Researcher: The site on YukD, a ubiquitin-like protein from Bacillales, mixes greasy side chains with charged ones, beside an exposed strand edge. How does a nanobody cover the nonpolar parts while giving the polar groups partners to replace water? Here are the sequences.

Target: MYIEVTVDLSHYDAEEFDLRLSDFHSIKKMIDIAWQARSISERQREGHWVRVVNKQTAFPGYLTLAECGITTGDRLEIL

Starting nanobody: EVQLVESGGGLVQPGGSLRLSCTASGMSFRVIEVGWYRQAPGNQRELAATIFGGSSLTYADSVKGRFTISRDKNTVYLQMNSLKPEDTAVYYCHLEEISSPYTINSYWGQGTQVTVSS

Predicted structure:
């Protein structure tokens, strides 16, 4: 299912952005996209965790967006 | 519109080799990923091998050391060595573009059958 999320990169001193993608992608894949989109040189942290800010939950990178119930309007803080 | 043309599938004995090819055309935006996924009957489509960002290679654990992904311009290859019956699947070429401001557009080939059987 195609969704739109806000990717919060404040922990990496990068500007946040809205991302439209299919929810079959893993969280790790979404983070890789963010690294490319913002040319981030810092290493990703172990486990590739995100926090769903508006739901106050966190998920590791190996799960898909769909498995986590992440959907349009969610704000994802890259930890 | 992006078009993906796959070739190289077929029937091969266990321990054999095949080389898959996928030629991409019609891209309008930056290509962020190319690669191969596979789907065996009754299973979900799974990653086999990808090239992300032009140079970052990812392989499924089940194919590491046996499969090699490579790219030459708009053609992506999958060299499959030491094939096992478990590698039997339809192999799909996959390409993703990133468009402005940030939309990931996914494209799939029609698939090519790989059958590993005595």

Modeller: All the structures and outcomes here are computed, and none is an experimental measurement. Numbering runs sequentially along each chain, with no antibody scheme.

The target offers a strand spanning F17 to S22, neighbouring Y2, a loop carrying H25, and a helix bearing K29, D32, I33, Q36, A37 and R38. The nanobody's CDR3 pairs with the strand, while CDR1 and CDR2 face the helix. This starting design is our first baseline.

Researcher: What does S28->R + I104->V do? S28 in CDR1 has no stable contact. I104 in CDR3 packs against target L19, L21 and I33, with backbone hydrogen bonds to Y2 and R20.

Modeller: Predicted binding is improved, and this becomes the baseline. R28 finds no steady partner. V104 retains only the R20 and I33 contacts, while binder Y102 gains a hydrogen bond to the backbone of target A37. A smaller side chain may let the loop settle differently, though either mutation could be responsible.

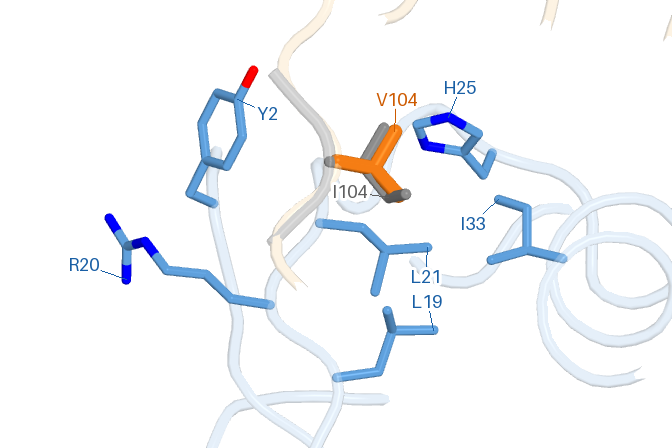
I104->V near target L19, R20, L21 and I33, with the old side chain gray, the new one orange and target residues blue. Throughout, dashed lines are the polar contacts of just the one model drawn; a bond that most other predictions lack is treated as absent in the text.

Researcher: And R30->S + Y102->L? R30 in CDR1 grazes target Q36. Y102 in CDR3 lies against F17 and A37, hydrogen bonds to R38 and the A37 backbone, and pairs backbones with R20.

Modeller: The variant ranks far lower. S30 has no stable contact, and L102 keeps only F17 and the R20 pairing. An aromatic ring may suit this spot better than leucine, but losing the arginine could also contribute.

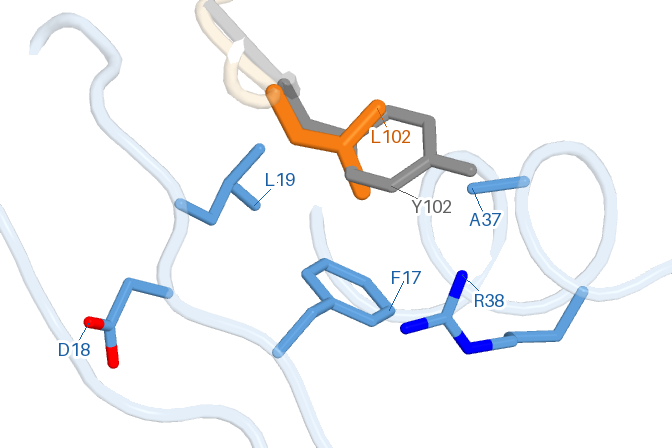
Y102->L with target F17, A37 and R38.

Researcher: What about I32->L + S106->E? I32 in CDR1 rests on target I33 and Q36, and the backbone of S106 in CDR3 hydrogen bonds to Y2.

Modeller: Predicted affinity increases, so both mutations join the baseline. L32 covers the same residues, and E106 lies against target H25. Binder V104 regains its Y2 bond, while Y102 adds packing on L19 and loses its bond to A37. The loop plausibly sits better, though leucine's shape might help too.

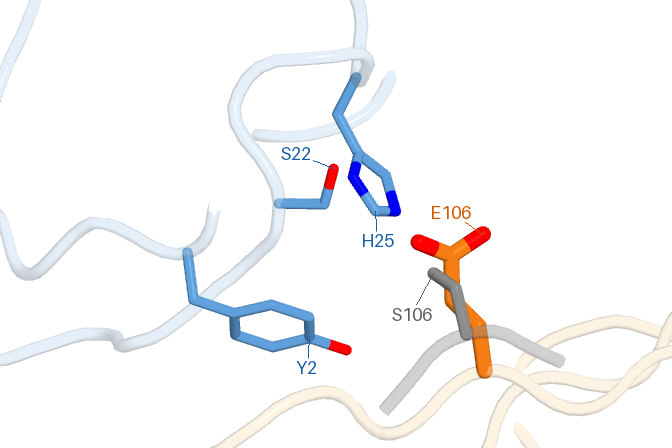
S106->E with target Y2, S22 and H25.

Researcher: How does S56->T + E106->P fare? S56 in CDR2 has no regular partner, and E106 touches target H25.

Modeller: The predicted effect is negative. T56 stays unengaged, and P106 packs against target Y2 instead of H25. Proline may cost that histidine contact or constrain the backbone unfavorably.

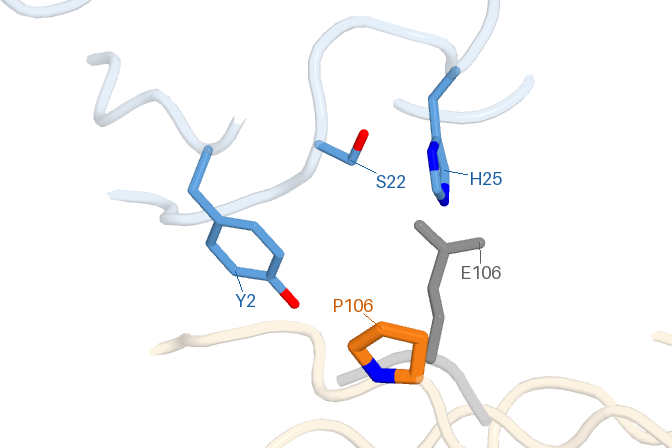
E106->P with target Y2, S22 and H25.

Researcher: Take L32->N + E106->Y, replacing the residues that sit against target I33 and Q36, and against H25.

Modeller: It ranks lower. Y106 spreads over target Y2, S22, F24 and H25, hydrogen bonding to H25 and the S22 backbone. Yet N32 only skims the helix, and binder V104 loses I33. Poorer nonpolar cover of I33 may outweigh the added contacts.

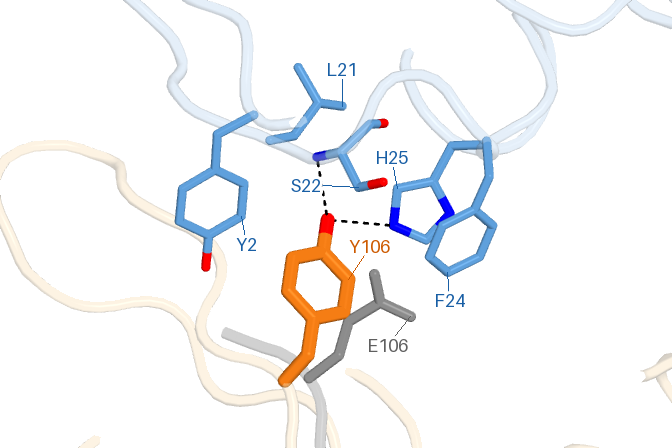
E106->Y with target Y2, S22, F24 and H25.

Researcher: What happens with E33->H + E106->Q? E33 in CDR1 forms a salt bridge with target K29, and E106 meets H25.

Modeller: Predicted binding is greatly reduced. The complex has no reliable arrangement, so new contacts cannot be read. Removing the lysine's acidic partner is a plausible cause, although another negative charge disappears with it.

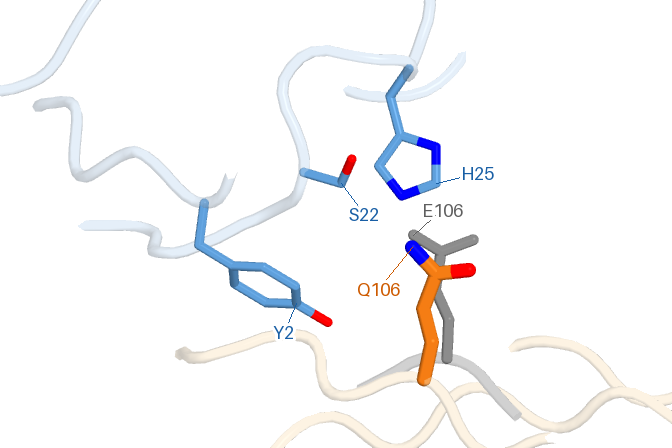
E106->Q with target Y2, S22 and H25.

Researcher: And P101->R + N105->F, both in CDR3? P101 has no lasting contact, and N105 brushes target Y2.

Modeller: This ranks higher and is carried forward as the baseline. R101 only grazes target D18, and F105 remains marginal at Y2. These contacts do not explain the gain.

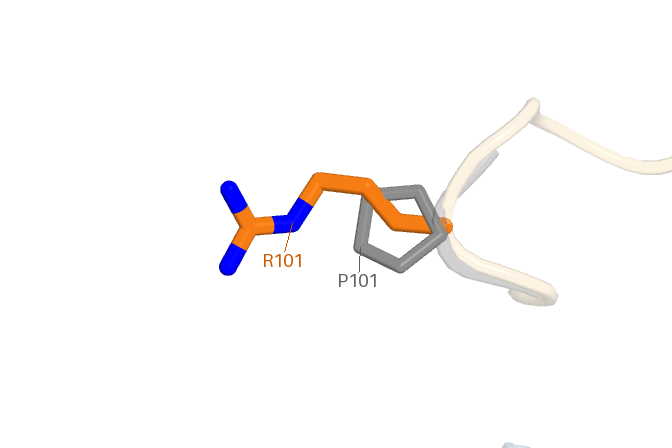
P101->R, with no target residue near enough to be drawn.

Researcher: What of I98->L + T103->K? In CDR3, I98 lightly touches target L19, I33 and A37, and T103 rests against R20.

Modeller: Predicted affinity decreases. L98 packs against A37 and K103 still meets R20, but binder V104 loses its bond to target Y2. Lysine beside arginine may be unfavorable, or replacing the β-branched residues may loosen the strand pairing.

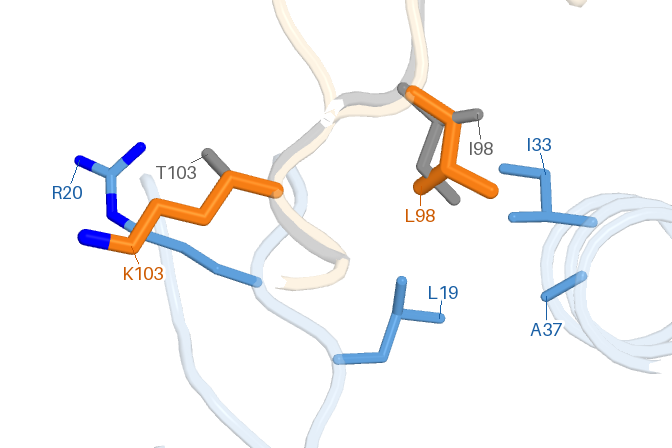
I98->L + T103->K with target L19, R20, I33 and A37.

Researcher: How about R30->Y + G53->Y? In this baseline R30 hydrogen bonds to the backbone of target Q36, which G53 in CDR2 just reaches.

Modeller: The predicted effect is strongly negative. Y53 packs against Q36, while Y30 has no steady contact. The lost hydrogen bond may matter, as may putting a large ring where glycine sits.

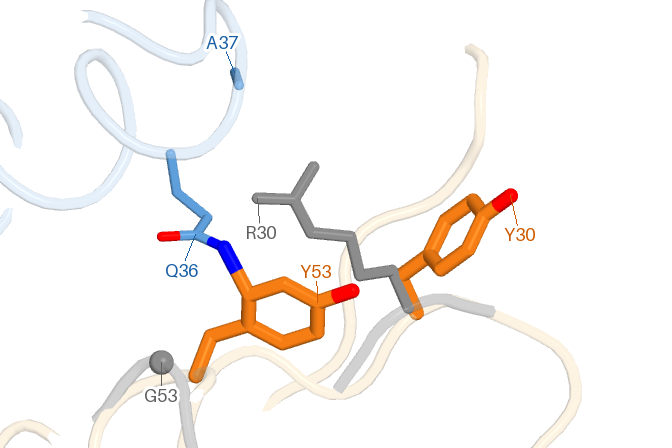
R30->Y + G53->Y with target Q36 and A37.

Researcher: Consider E33->D + F52->K. E33 pairs with target K29, and F52 in CDR2 lies across K29, D32, I33 and Q36.

Modeller: That ranks much lower. D33 keeps the salt bridge and hydrogen bonds to Q36, as does the backbone of binder G53. K52 pairs with target D32 but approaches the positively charged K28. These polar gains probably cannot replace the ring's broad packing, though the shorter acid may share the blame.

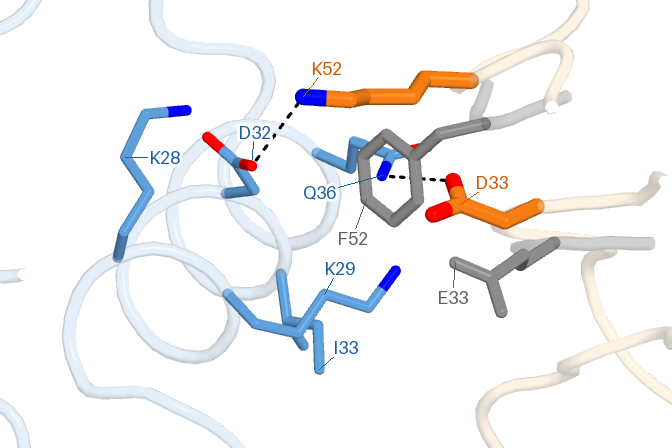
E33->D + F52->K with target K28, K29, D32, I33 and Q36.

Researcher: What does R101->N + Y102->H give? R101 skims target D18. Y102 covers F17, L19 and A37 and bonds to R38 and the R20 backbone.

Modeller: Predicted binding is essentially unchanged, and the baseline stays. H102 keeps F17, L19 and the R20 pairing but loses A37 and R38, while N101 adds a backbone hydrogen bond to R20. The smaller ring may suffice, or the new bond may offset a loss.

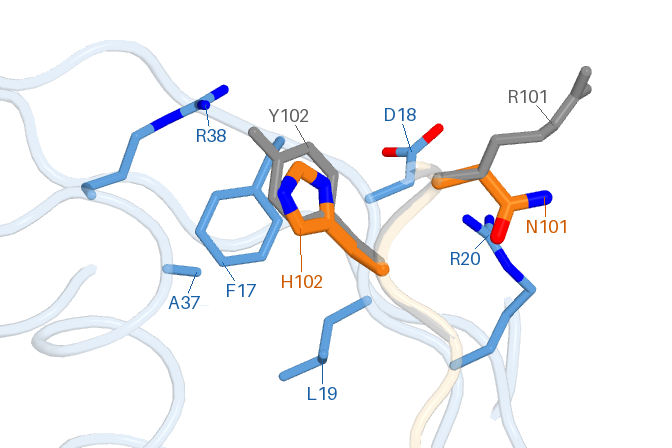
R101->N + Y102->H with target F17, D18, L19, R20 and R38.

Researcher: And V34->I + E106->P? V34 in CDR1 makes no stable target contact, while E106 lies against target H25.

Modeller: Predicted binding is reduced. I34 also lacks a partner, and P106 again trades H25 for Y2. The same result with a different companion points toward proline as the cause, without isolating it.

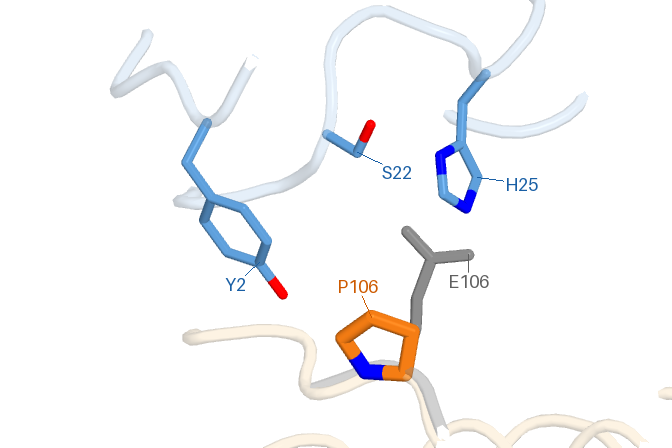
E106->P with target Y2, S22 and H25.

Researcher: Where does R30->Y + F52->H land? R30 bonds to the backbone of target Q36, and F52 spans the helix from K29 to Q36.

Modeller: It ranks far lower. Both new residues merely graze Q36. Histidine seems too small and polar to cover this surface, and the arginine's bond is lost too.

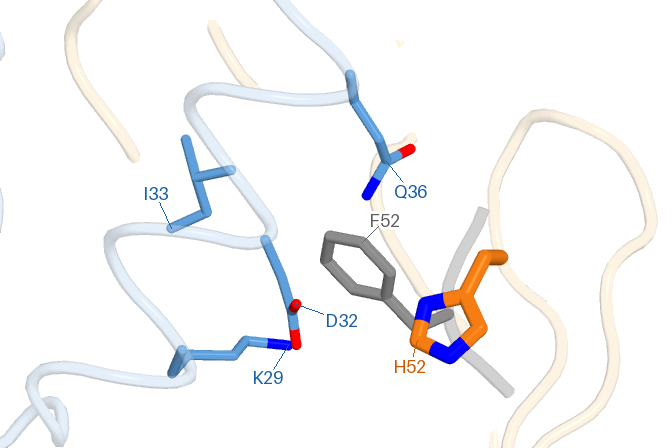
F52->H with target K29, D32, I33 and Q36.

Researcher: What about L32->V + E33->L, replacing the packing on target I33 and Q36 and the salt bridge to K29?

Modeller: Predicted affinity decreases sharply. V32 hardly reaches Q36. L33 lies against K29 but cannot balance its charge, and binder F52 loses contact with that lysine. Shorter reach and a missing acid could both contribute.

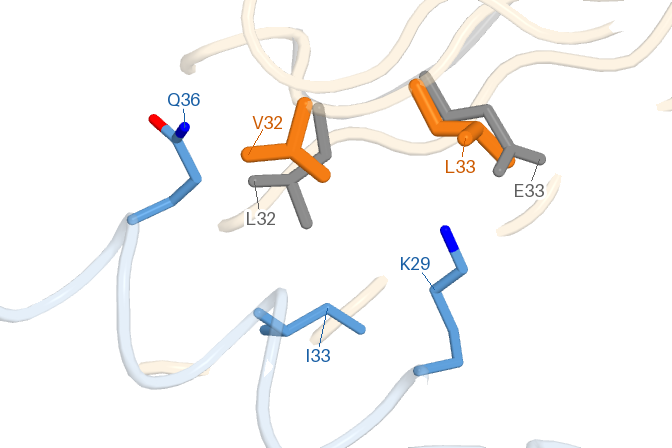
L32->V + E33->L with target K29, I33 and Q36.

Researcher: How does R30->S + F52->R compare? Again, these residues supply the bond to the target Q36 backbone and the ring over the helix.

Modeller: The predicted effect is negative. S30 is disengaged. R52 packs against D32 and Q36 and hydrogen bonds to Q36, but loses I33 and puts positive charge near K29. Binder L32 gains a backbone bond to Q36, and framework Y37 bonds to K29. Arginine apparently recovers only part of what the ring provides.

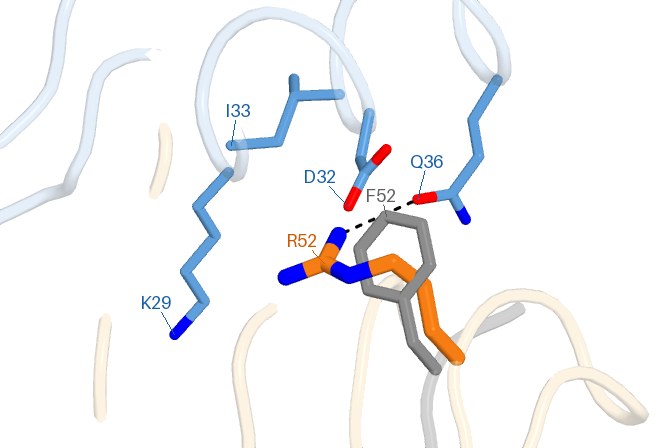
F52->R with target K29, D32, I33 and Q36.

Researcher: And L32->Q + E106->Q? L32 covers target I33 and Q36, and E106 rests on H25.

Modeller: The variant ranks lower. Q106 keeps H25 and adds a backbone bond to Y2, and binder Y37 meets target F24. However, Q32 only brushes the helix, binder R30 loses its Q36 bond, and V104 loses I33. As with asparagine, a polar residue at 32 seems a poor match. Because this variant retains a pose with Q106, the earlier loss of one more likely reflects E33->H.

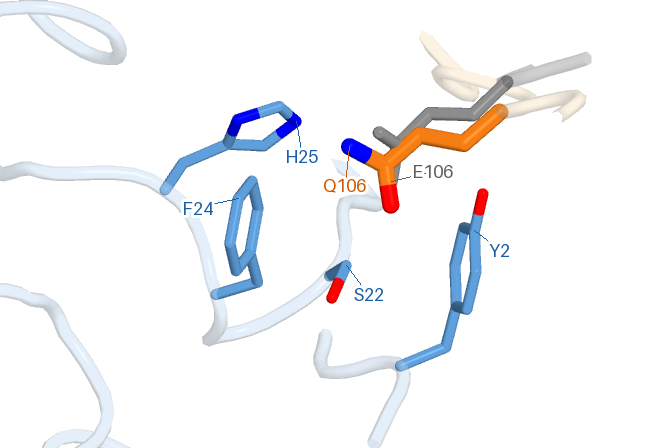
E106->Q with target Y2, S22, F24 and H25.

Researcher: What follows from Y102->E + F105->N? Y102 engages target F17, L19, R20, A37 and R38, while F105 grazes Y2.

Modeller: Predicted binding is much reduced. E102 forms a salt bridge with R38 and keeps F17, L19 and R20, but loses A37. N105 still grazes Y2. A charge may be costly on this largely nonpolar patch, and reverting 105 may undo an earlier gain.

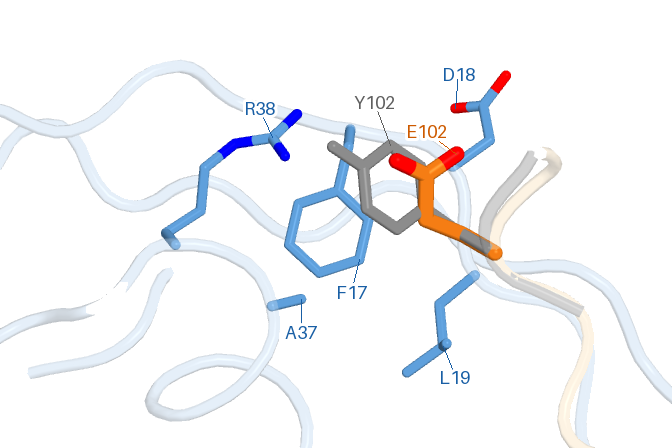
Y102->E with target F17, L19, A37 and R38.

Researcher: What about Y102->F + T103->L? The Y102 ring sits among target F17, L19 and A37 and hydrogen bonds to R38, while T103 touches R20.

Modeller: Predicted affinity decreases. F102 preserves the packing and backbone pairing, and touches R38 without a hydrogen bond. L103 still meets R20, but binder V104 loses its Y2 bond. That also happens in the T103->K variant, so threonine may help position the strand, though the missing hydroxyl at 102 could matter too.

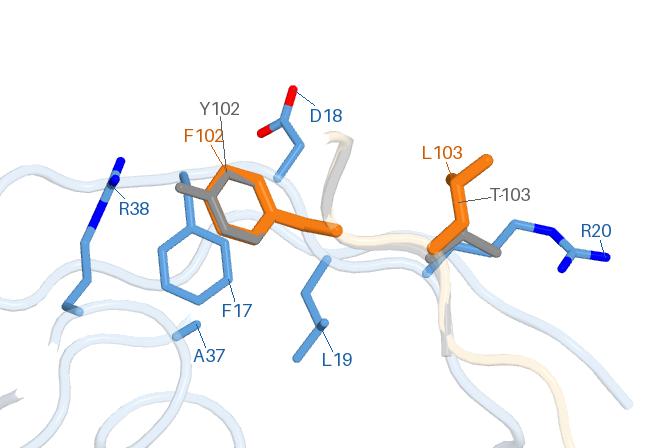
Y102->F + T103->L with target F17, L19, R20, A37 and R38.

Researcher: Which design is best overall?

Modeller: The baseline carrying S28->R + I32->L + P101->R + I104->V + N105->F + S106->E. It ranks far higher than the start, with a confidently predicted interface.

Final nanobody: EVQLVESGGGLVQPGGSLRLSCTASGMRFRVLEVGWYRQAPGNQRELAATIFGGSSLTYADSVKGRFTISRDKNTVYLQMNSLKPEDTAVYYCHLEEISSRYTVFEYWGQGTQVTVSS

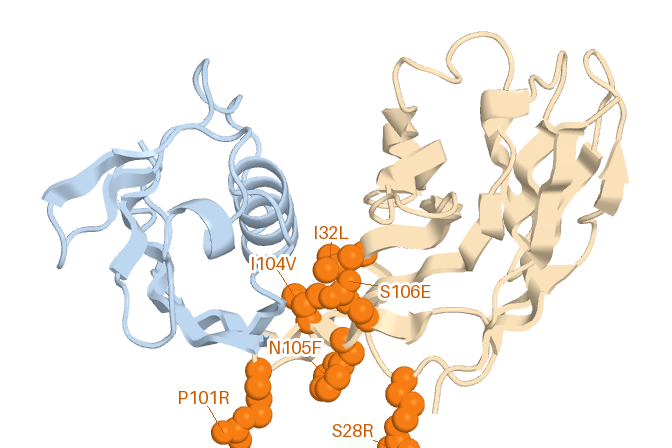
The whole final complex, with the target pale blue, the binder pale orange and side chains that differ from the start as orange spheres.

Researcher: So what does this target want from a binder?

Modeller: Mutations come in pairs, so individual preferences remain inferences. On the helix, the predictions favor binder L32 and F52 as nonpolar cover for target I33 and Q36, with R30 reaching the Q36 backbone. They favor acids around target K29, supplied by binder E33 and the unvaried E96, which also engages H25 alongside E106.

Along the strand, they favor backbone pairing of binder 102 and 104 with target R20. That goes with a ring at 102 over target F17 and L19, threonine at 103, and a compact hydrophobic residue at 104 against L21 and I33. Tyrosine suits 102, and histidine is tolerated together with N101.

They disfavor short or polar residues at 32, losing the acid at 33, positive or polar replacements at 52, leucine or glutamate at 102, and proline at 106. Extra hydrogen bonds and salt bridges generally fail to raise predicted affinity when they come at the expense of nonpolar packing.